The target is a sensor of an ECF-type sigma factor from a Chitinophagaceae bacterium.

Target sequence: MKRVLFFTIFAVLAHFVNAQGGGRGAKKGERIQALKVAYMTHVLKLTPTEAQTFWPIYNTYFEETKKARVNNKEDELKYQEEALNIKKKYKPEFKKVLNDDNRVNLVFKAERDFLTELQKEVKKRIQQKQKANSSLEALE

Starting minibinder sequence: DDDDDDDDEERLERIRRLIKKLRTQLDEIFDKEQNNPDDPEIAEDLEDLIDDIEEVAELVVDFKNSNGGDAPDTEELMEILLELFEEAIILQ

A model of the two together, with the target as the first chain:
């Protein structure tokens, strides 16, 4: 189920990237965030009510994490320590919305899985482009 | 020291220059985030960087395939590109 949703959303994202500013649903600068929202909403099985409360909390959590990354650009261990402390700080906030320890743990897993799925899709698009180019060379 | 080796080295140097450019783009985004995290250009710059990383990855794969799929330097370059991609996504 999440792989079917992810493929559909990623195909739309790939179309928006190629079409530059003419895409449906998201403005430039919002494409990856929109894909992340759709992916995690599906994986966490957020109800509409849960999504309305969850996403402001997640966005605040993620802004703190970005600040930790930027502030510790040259100190990987310090970044990892701060990122973990931020996760611990927001764990009870996610619990208030999701009311399930397994779903709270899935927030952090889904965040990591989103990166992995994006990397896989990029690799697949490159392979498909090369296959198309090889077919054109054979016809010539 | 034949003509094929010289051409390959020039292609690798071009790819390395493009990767250095990508690192510079990422560094500029880090500076924007630190100085003005509300800058609406940050998200747009990140999407441009992600597009540019993919384009360079295509050049690396094209170079690898031109050399029969056996180019250890290209694996290193792909690892650098994946690390840049990860850094860009973390800022999204």
């Amino acid at each position: 189920m999440k792989r079917v949703l992810f493929f559909t959303i990623f195909a739309v994202l790939a179309h928006f990237v190629n079409a530059q500013g003419g895409g449906r649903g998201a403005k430039k600068g919002e494409r990856i965030q929109a894909l992340k929202v759709a992916y995690m909403t599906h994986v966490l099985k957020l109800t509409p009510t849960e999504a309305q409360t969850f996403w402001p909390i997640y966005n605040t959590y993620f802004e703190e994490t970005k600040k930790a990354r930027v502030n510790n650009k040259e100190d990987e261990l310090k970044y990892q320590e701060e990122a973990l402390n931020i996760k611990k700080k927001y764990k009870p906030e996610f619990k208030k919305v999701l009311n399930d320890d397994n779903r709270v743990n899935l927030v952090f897993k889904a965040e990591r899985d989103f990166l992995t799925e994006l990397q896989k899709e990029v690799k697949k698009r490159i392979q498909q482009k090369q296959k198309a180019n090889s077919s054109l060379e054979a016809l010539e | 020291d034949d003509d094929d080796d010289d051409d390959d080295e020039e292609r690798l140097e071009r790819i390395r220059r493009l990767i250095k450019k990508l690192r510079t783009q990422l560094d500029e985004i880090f500076d924007k985030e630190q100085n003005n995290p509300d800058d609406p250009e940050i998200a747009e710059d990140l999407e441009d960087l992600i597009d540019d990383i993919e384009e360079v990855a295509e050049l690396v794969v094209d170079f690898k395939n031109s050399n029969g799929g056996d180019a250890p330097d290209t694996e290193e370059l792909m690892e650098i590109l994946l690390e840049l991609f990860e850094e860009a996504i973390i800022l999204q």

All structures here are computed, and each change's effect is inferred from how a model rates the interface, not from measurement.

What does A57G/I90M, in the binder's second and third helices, do to the starting design?

Result: Predicted affinity rises, and this mutant becomes the baseline, the best design so far. Binder M90 keeps isoleucine's contact with target R69 and also reaches Y79, while position 57 only grazes target I126 either way. A longer, flexible side chain meeting an aromatic ring is a plausible gain, though neither replacement is tested alone.

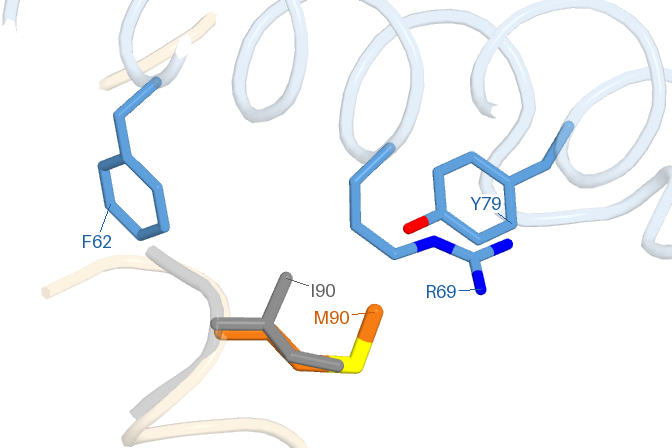
I90M near target F62, R69 and Y79, with the old side chain gray, the new one orange and target residues blue. These views use one predicted model apiece and draw its polar contacts as dashes; some don't hold up in repeat predictions, and the text doesn't count them.

How does E47S, in the second helix, compare with the baseline?

Result: Computed binding holds steady, so the baseline stays. Serine gives up glutamate's hydrogen bonds to the target backbone from G29 to I32 and its salt bridge with R31. Binder I50, D51 and E54 pick up contacts with target K28, which may compensate.

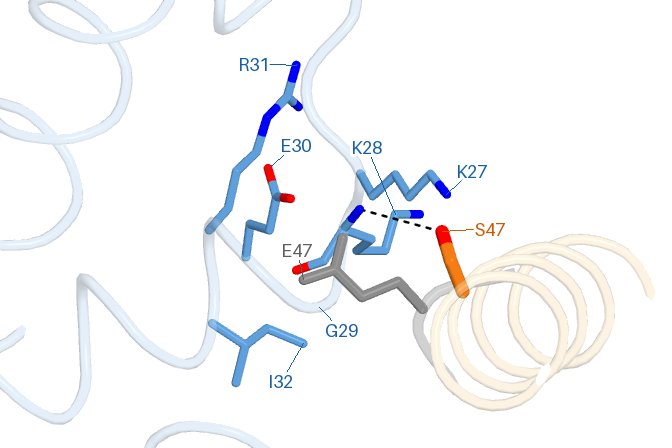
E47S beside target residues K27 through I32.

What happens with E54A/L82K/Q92E?

Result: Predicted affinity falls steeply, and the mutant is discarded. No reliable complex emerges, so only the old contacts offer clues. Alanine cannot make binder E54's salt bridge with target R125, K82 puts a positive charge where leucine met target K123, and E92 adds a negative one near hydrophobic target I32. Any could be responsible.

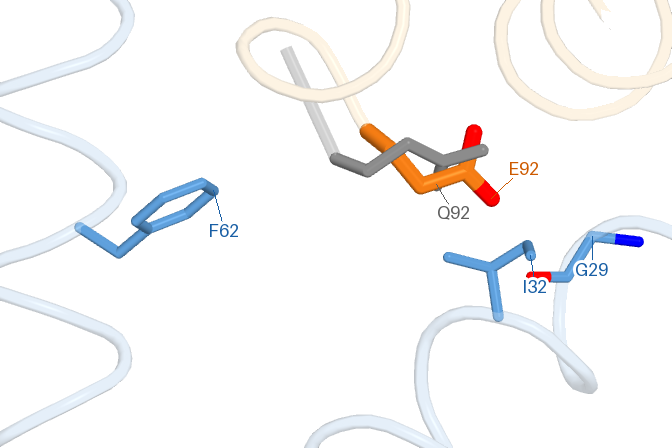
Q92E with target G29, I32 and F62.

What is the effect of E47Y/F85L?

Result: The pair is predicted to destabilize the complex severely and is not kept. The model cannot place the binder with confidence. Tyrosine may be too bulky beside the target backbone around G29, while leucine shrinks the side chain lying against target L118, Q119 and V122. This mutant cannot separate the two effects.

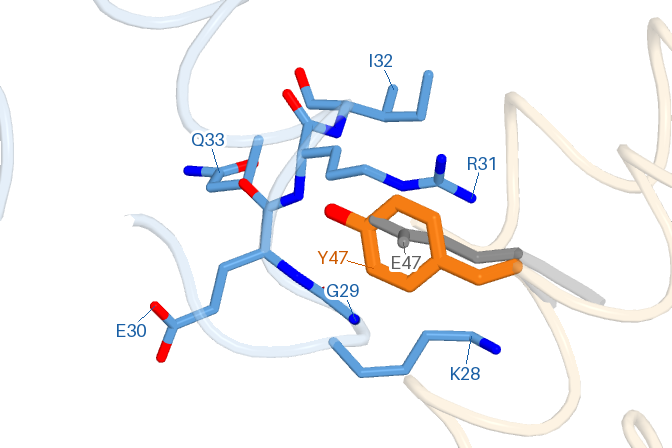
E47Y laid onto the earlier design's pose, beside target K28 through Q33.

How does Q34R/E44W, spanning the first two helices, fare?

Result: Computed binding goes up, making this the new baseline. Binder R34 still rests against target V70 and adds a hydrogen bond to its backbone. W44 loses glutamate's contact with target K28 and finds no consistent partner, but binder E47 and I50 now engage K28. The benefit could come from either the new bond or this rearrangement.

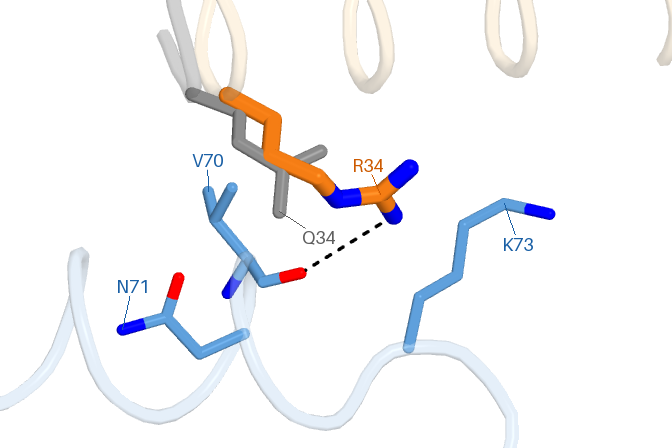
Q34R near target V70, N71 and K73.

What follows from R34A/D51E?

Result: Predicted affinity is essentially unchanged, and the baseline is retained. Alanine loses the hydrogen bond to target V70, E51 lacks aspartate's salt bridge with target K28, and binder M90 leaves target Y79. None of these contacts appears indispensable, which cautions against crediting R34 alone for the previous gain.

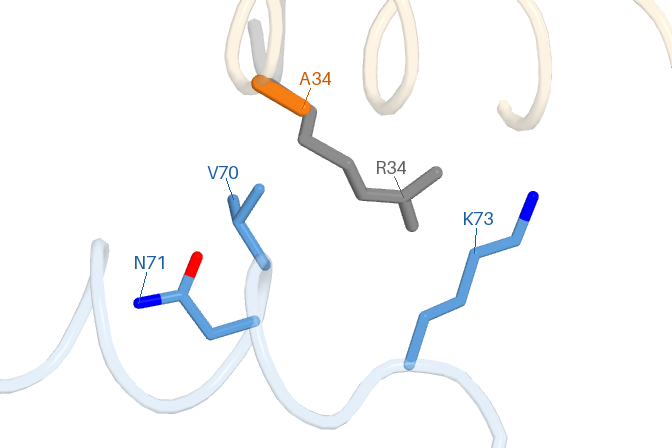
R34A near target V70, N71 and K73.

What does E47D do by itself?

Result: Predicted affinity increases, and D47 is carried forward. Like glutamate in the baseline, aspartate hydrogen-bonds to the backbone of target K28 and G29 and lies against K28, although it no longer leans on K27. The contacts alone do not explain the gain. Perhaps the shorter side chain makes the same bonds while giving up less freedom of motion.

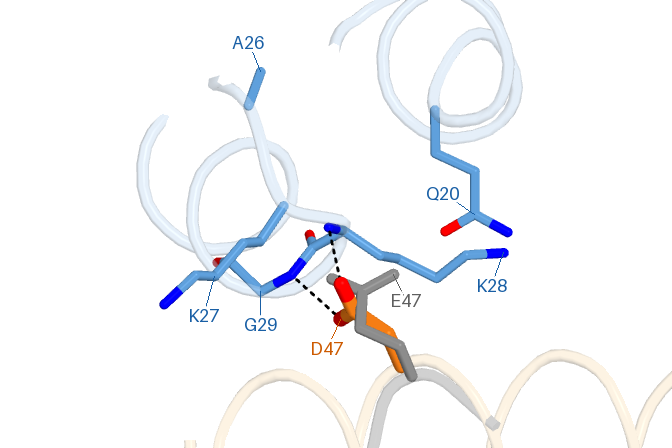
E47D with target Q20 and A26 through G29.

Where does W44E/D47E/M90I leave the design?

Result: Computed binding goes down sharply, so the baseline stands. All three positions return to their starting residues. Binder E47 shifts from the backbone of target K28 and G29 to that of R31 and I32, and I90 loses target Y79. Position 44 makes only glancing contact either way. New salt bridges with target R31 evidently do not make up for undoing these replacements together.

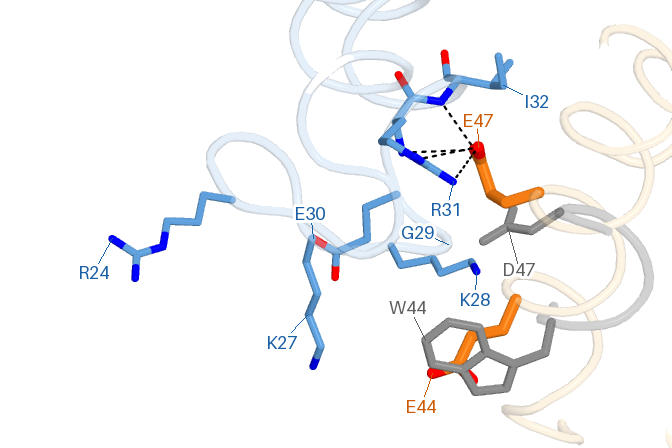
D47E and W44E with target R24 and K27 through I32.

How does the model respond to R34Q/D47R/E54L?

Result: The combination is predicted to be very harmful and is dropped. No trustworthy binding mode remains. Arginine cannot accept backbone hydrogen bonds as binder D47 does, and it brings positive charge toward target K27 and K28. That makes it a suspect, but L54 also removes an acid near target R125, and Q34 shortens the side chain at target V70.

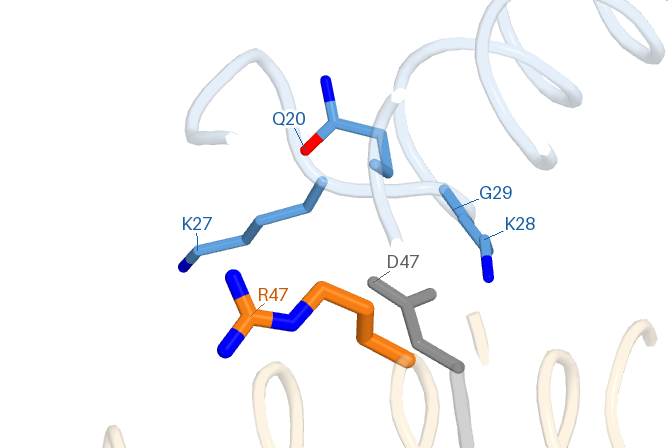
D47R with target Q20, K27, K28 and G29.

What about D27E/F30L, both in the first helix?

Result: Predicted affinity decreases, and neither replacement is kept. Binder E27 preserves the salt bridge with target K73. L30 still meets target V70 and K73 but no longer reaches R69, so the likelier cost is losing a broad ring that spans these side chains.

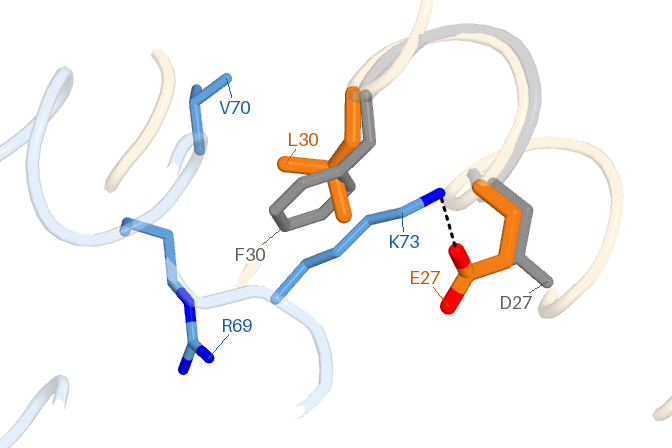
F30L and D27E with target R69, V70 and K73.

What comes of F30N/L91T/Q92I?

Result: Computed binding drops a long way, leaving the baseline in place. The model finds no dependable arrangement for the two chains. Small, polar asparagine seems a poor substitute for the ring against target R69, V70 and K73. However, T91 also shortens the side chain touching target K66, and I92 changes a lightly engaged terminus, so the cause is unresolved.

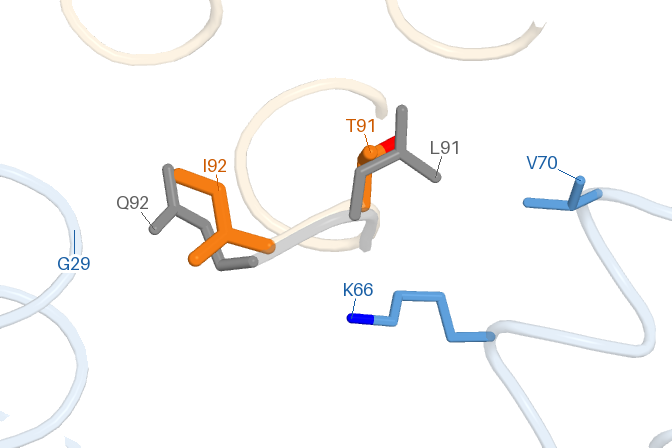
Q92I and L91T laid onto the earlier design's pose, with target G29, K66 and V70.

How does F30I/I89P affect the complex?

Result: It is predicted to destabilize the complex greatly and is set aside. The binder's placement becomes uncertain. Isoleucine removes the ring at binder position 30. Proline, lacking a backbone hydrogen-bond donor, may distort the third helix just where I89 nestles among target I32, L115 and L118.

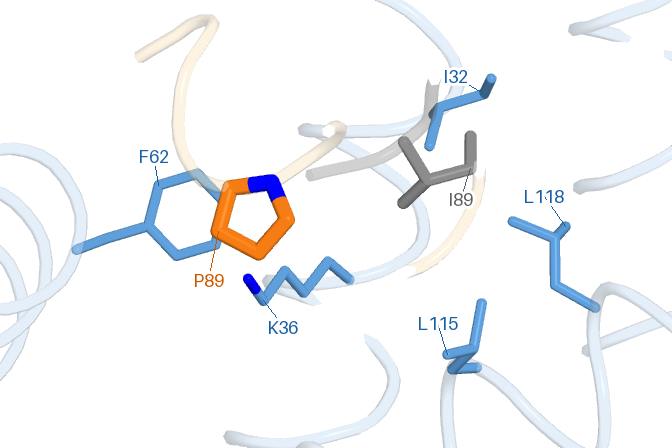
I89P laid onto the earlier design's pose, with target I32, K36, F62, L115 and L118.

What does D47E/L91M change?

Result: Predicted affinity falls, so binder D47 and L91 stay. E47 keeps the backbone bonds to target K28 and G29 and adds contact with K27, while M91 touches target V70 as well as K66. Binder F85 loses target Q119. The decline fits the earlier preference for aspartate at position 47, though M91 may contribute.

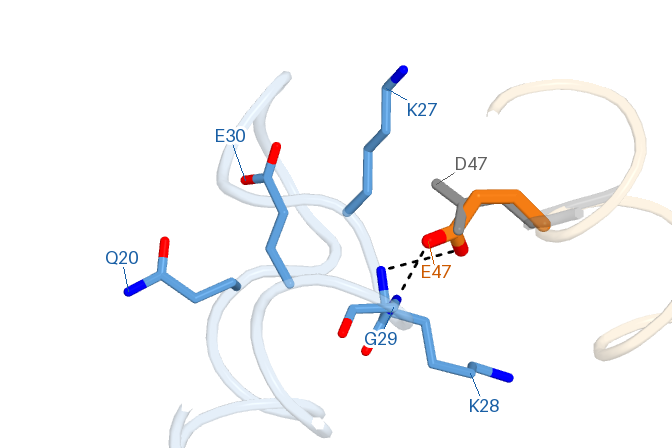
D47E with target Q20 and K27 through E30.

How does D27E/R34K/V61F compare?

Result: These replacements are predicted to be harmless but bring no gain, and are not adopted. Binder E27 touches target K73 without the salt bridge, K34 stays against target V70, and F61 adds target Q127 to valine's contact with Q130. The positions may be tolerant, or small gains and losses may cancel.

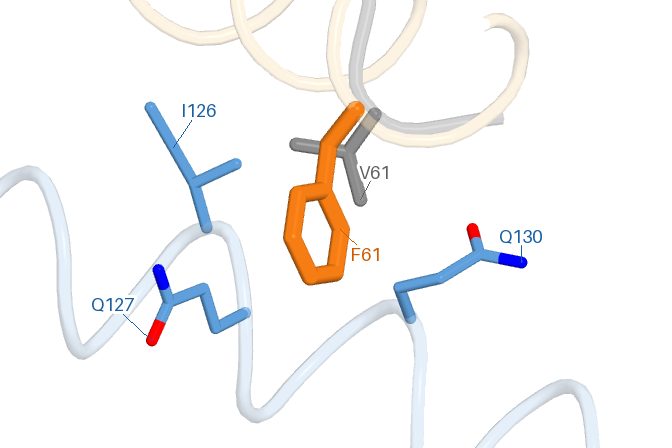
V61F with target I126, Q127 and Q130.

What is the effect of E54K alone?

Result: Computed binding goes down, and glutamate is retained. Lysine lies against target V122 and I126, which binder E54 only brushes in the baseline. Yet it also places positive charge near target R125. Repulsion probably outweighs the closer contact, and binder D62 also loses its hydrogen bond to target Q130.

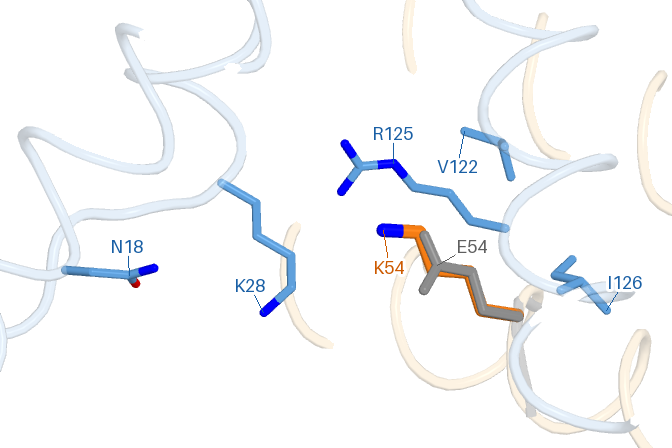
E54K with target N18, K28, V122, R125 and I126.

What happens with E58V/A71F/L82M?

Result: The mutant is predicted to stabilize the complex and becomes the baseline. Binder V58 trades a salt bridge with target K129 for close contact with I126, K129 and Q130. M82 keeps a backbone hydrogen bond with target Q119 and now lies along Q119 and K123, while binder M78 reaches target I126. Loop position 71 has no lasting target contact before or after. Better nonpolar coverage of this target helix is a reasonable explanation, though no replacement is isolated.

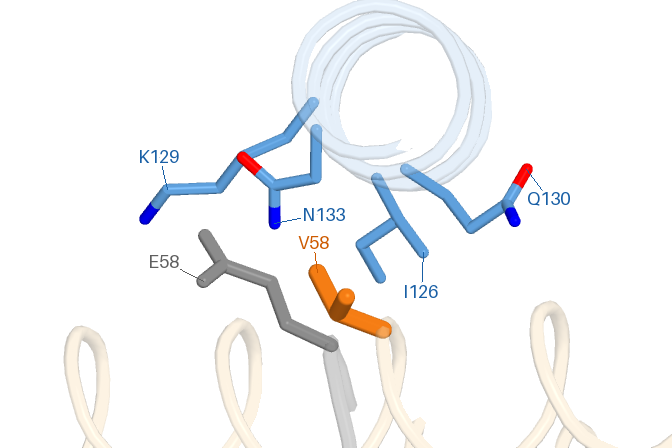
E58V with target I126, K129, Q130 and N133.

How does W44K/F85L fare?

Result: Predicted affinity stays about level, and the baseline is kept. Binder K44 loses tryptophan's contact with target R24, and L85 holds target Q119 and V122 but not L118. A new salt bridge between binder E79 and target K123 may offset this. Tolerance of L85 here points toward Y47 as the problem in E47Y/F85L, although the baseline has since changed.

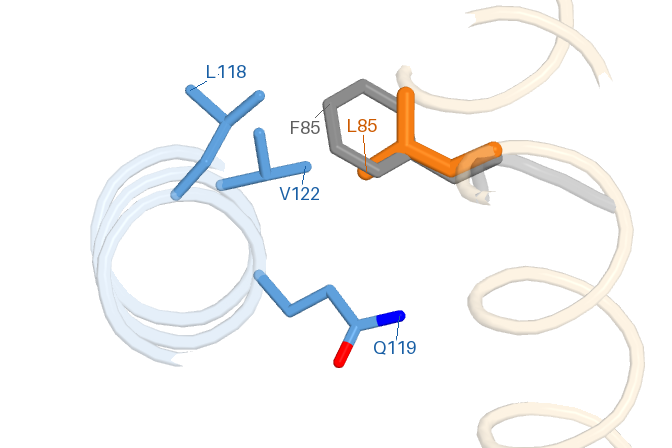
F85L with target L118, Q119 and V122.

What does D31S/E33D/E54D do?

Result: Predicted affinity decreases, and the mutant is passed over. Binder D33 keeps the salt bridge with target K66 but loses V70. D54 pairs with target R125 and K129 but loses I126, and S31 gives up a faint contact with target K73. The shorter acids keep their charge partners, so lost nonpolar contact is a plausible cost.

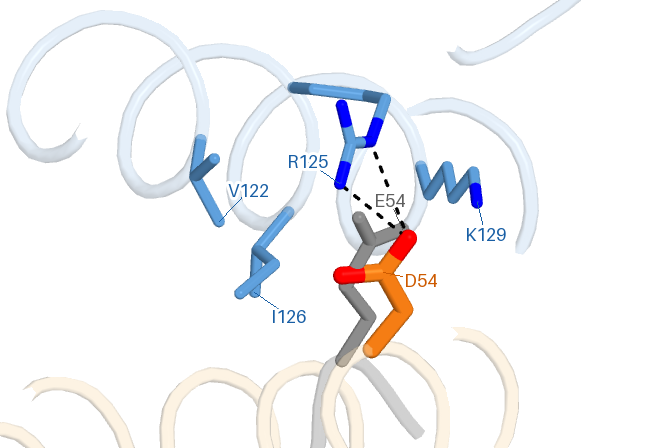
E54D with target V122, R125, I126 and K129.

What is the outcome of W44K/E86K?

Result: Computed binding shows no clear change, so the baseline stays. Binder K44 again loses target R24. K86 rests on target L115 as glutamate did, suggesting that this contact uses the side chain's hydrocarbon stretch rather than its charge.

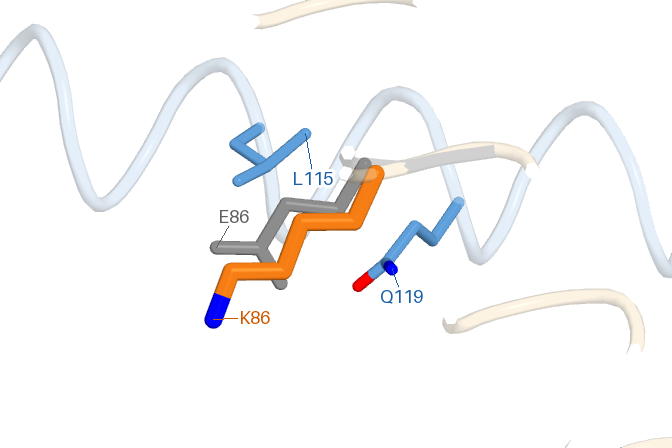
E86K with target L115 and Q119.

The best design overall carries Q34R/E44W/E47D/A57G/E58V/A71F/L82M/I90M. Its predicted affinity is far above the starting design's, and its modelled interface is confident.

Final sequence: DDDDDDDDEERLERIRRLIKKLRTQLDEIFDKERNNPDDPEIAWDLDDLIDDIEEVGVLVVDFKNSNGGDFPDTEELMEILMELFEEAIMLQ

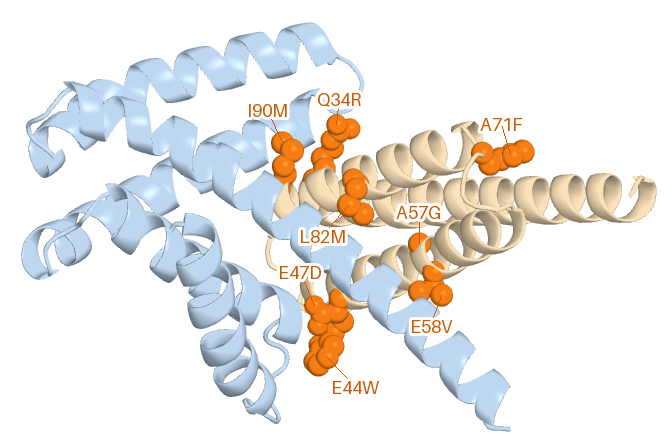
The final complex, with the target pale blue, the binder pale orange and side chains that differ from the start as orange spheres.

For this target, the predictions favor a binder that combines nonpolar contact with well-placed acids. On the first helix, they favor phenylalanine at position 30 against target R69, V70 and K73, with glutamate at 33 reaching K66 and V70. On the second, they favor aspartate at 47 for the backbone around target K28, and glutamate at 54 beside R125 and I126. These two positions have the most direct evidence, from single replacements. The favored design also covers the target helix from L115 to Q130 with hydrophobic V58, M82, F85 and I89, and sets M90 against target R69 and Y79.

Binder positions 34, 44, 61 and 86 appear more forgiving, and leucine can serve at 85. The predictions argue against lysine at 54. Less certainly, since these come only in combinations, they disfavor bulky or positive side chains at 47, losing the ring at 30, shortening the acids at 33 and 54, and proline at 89.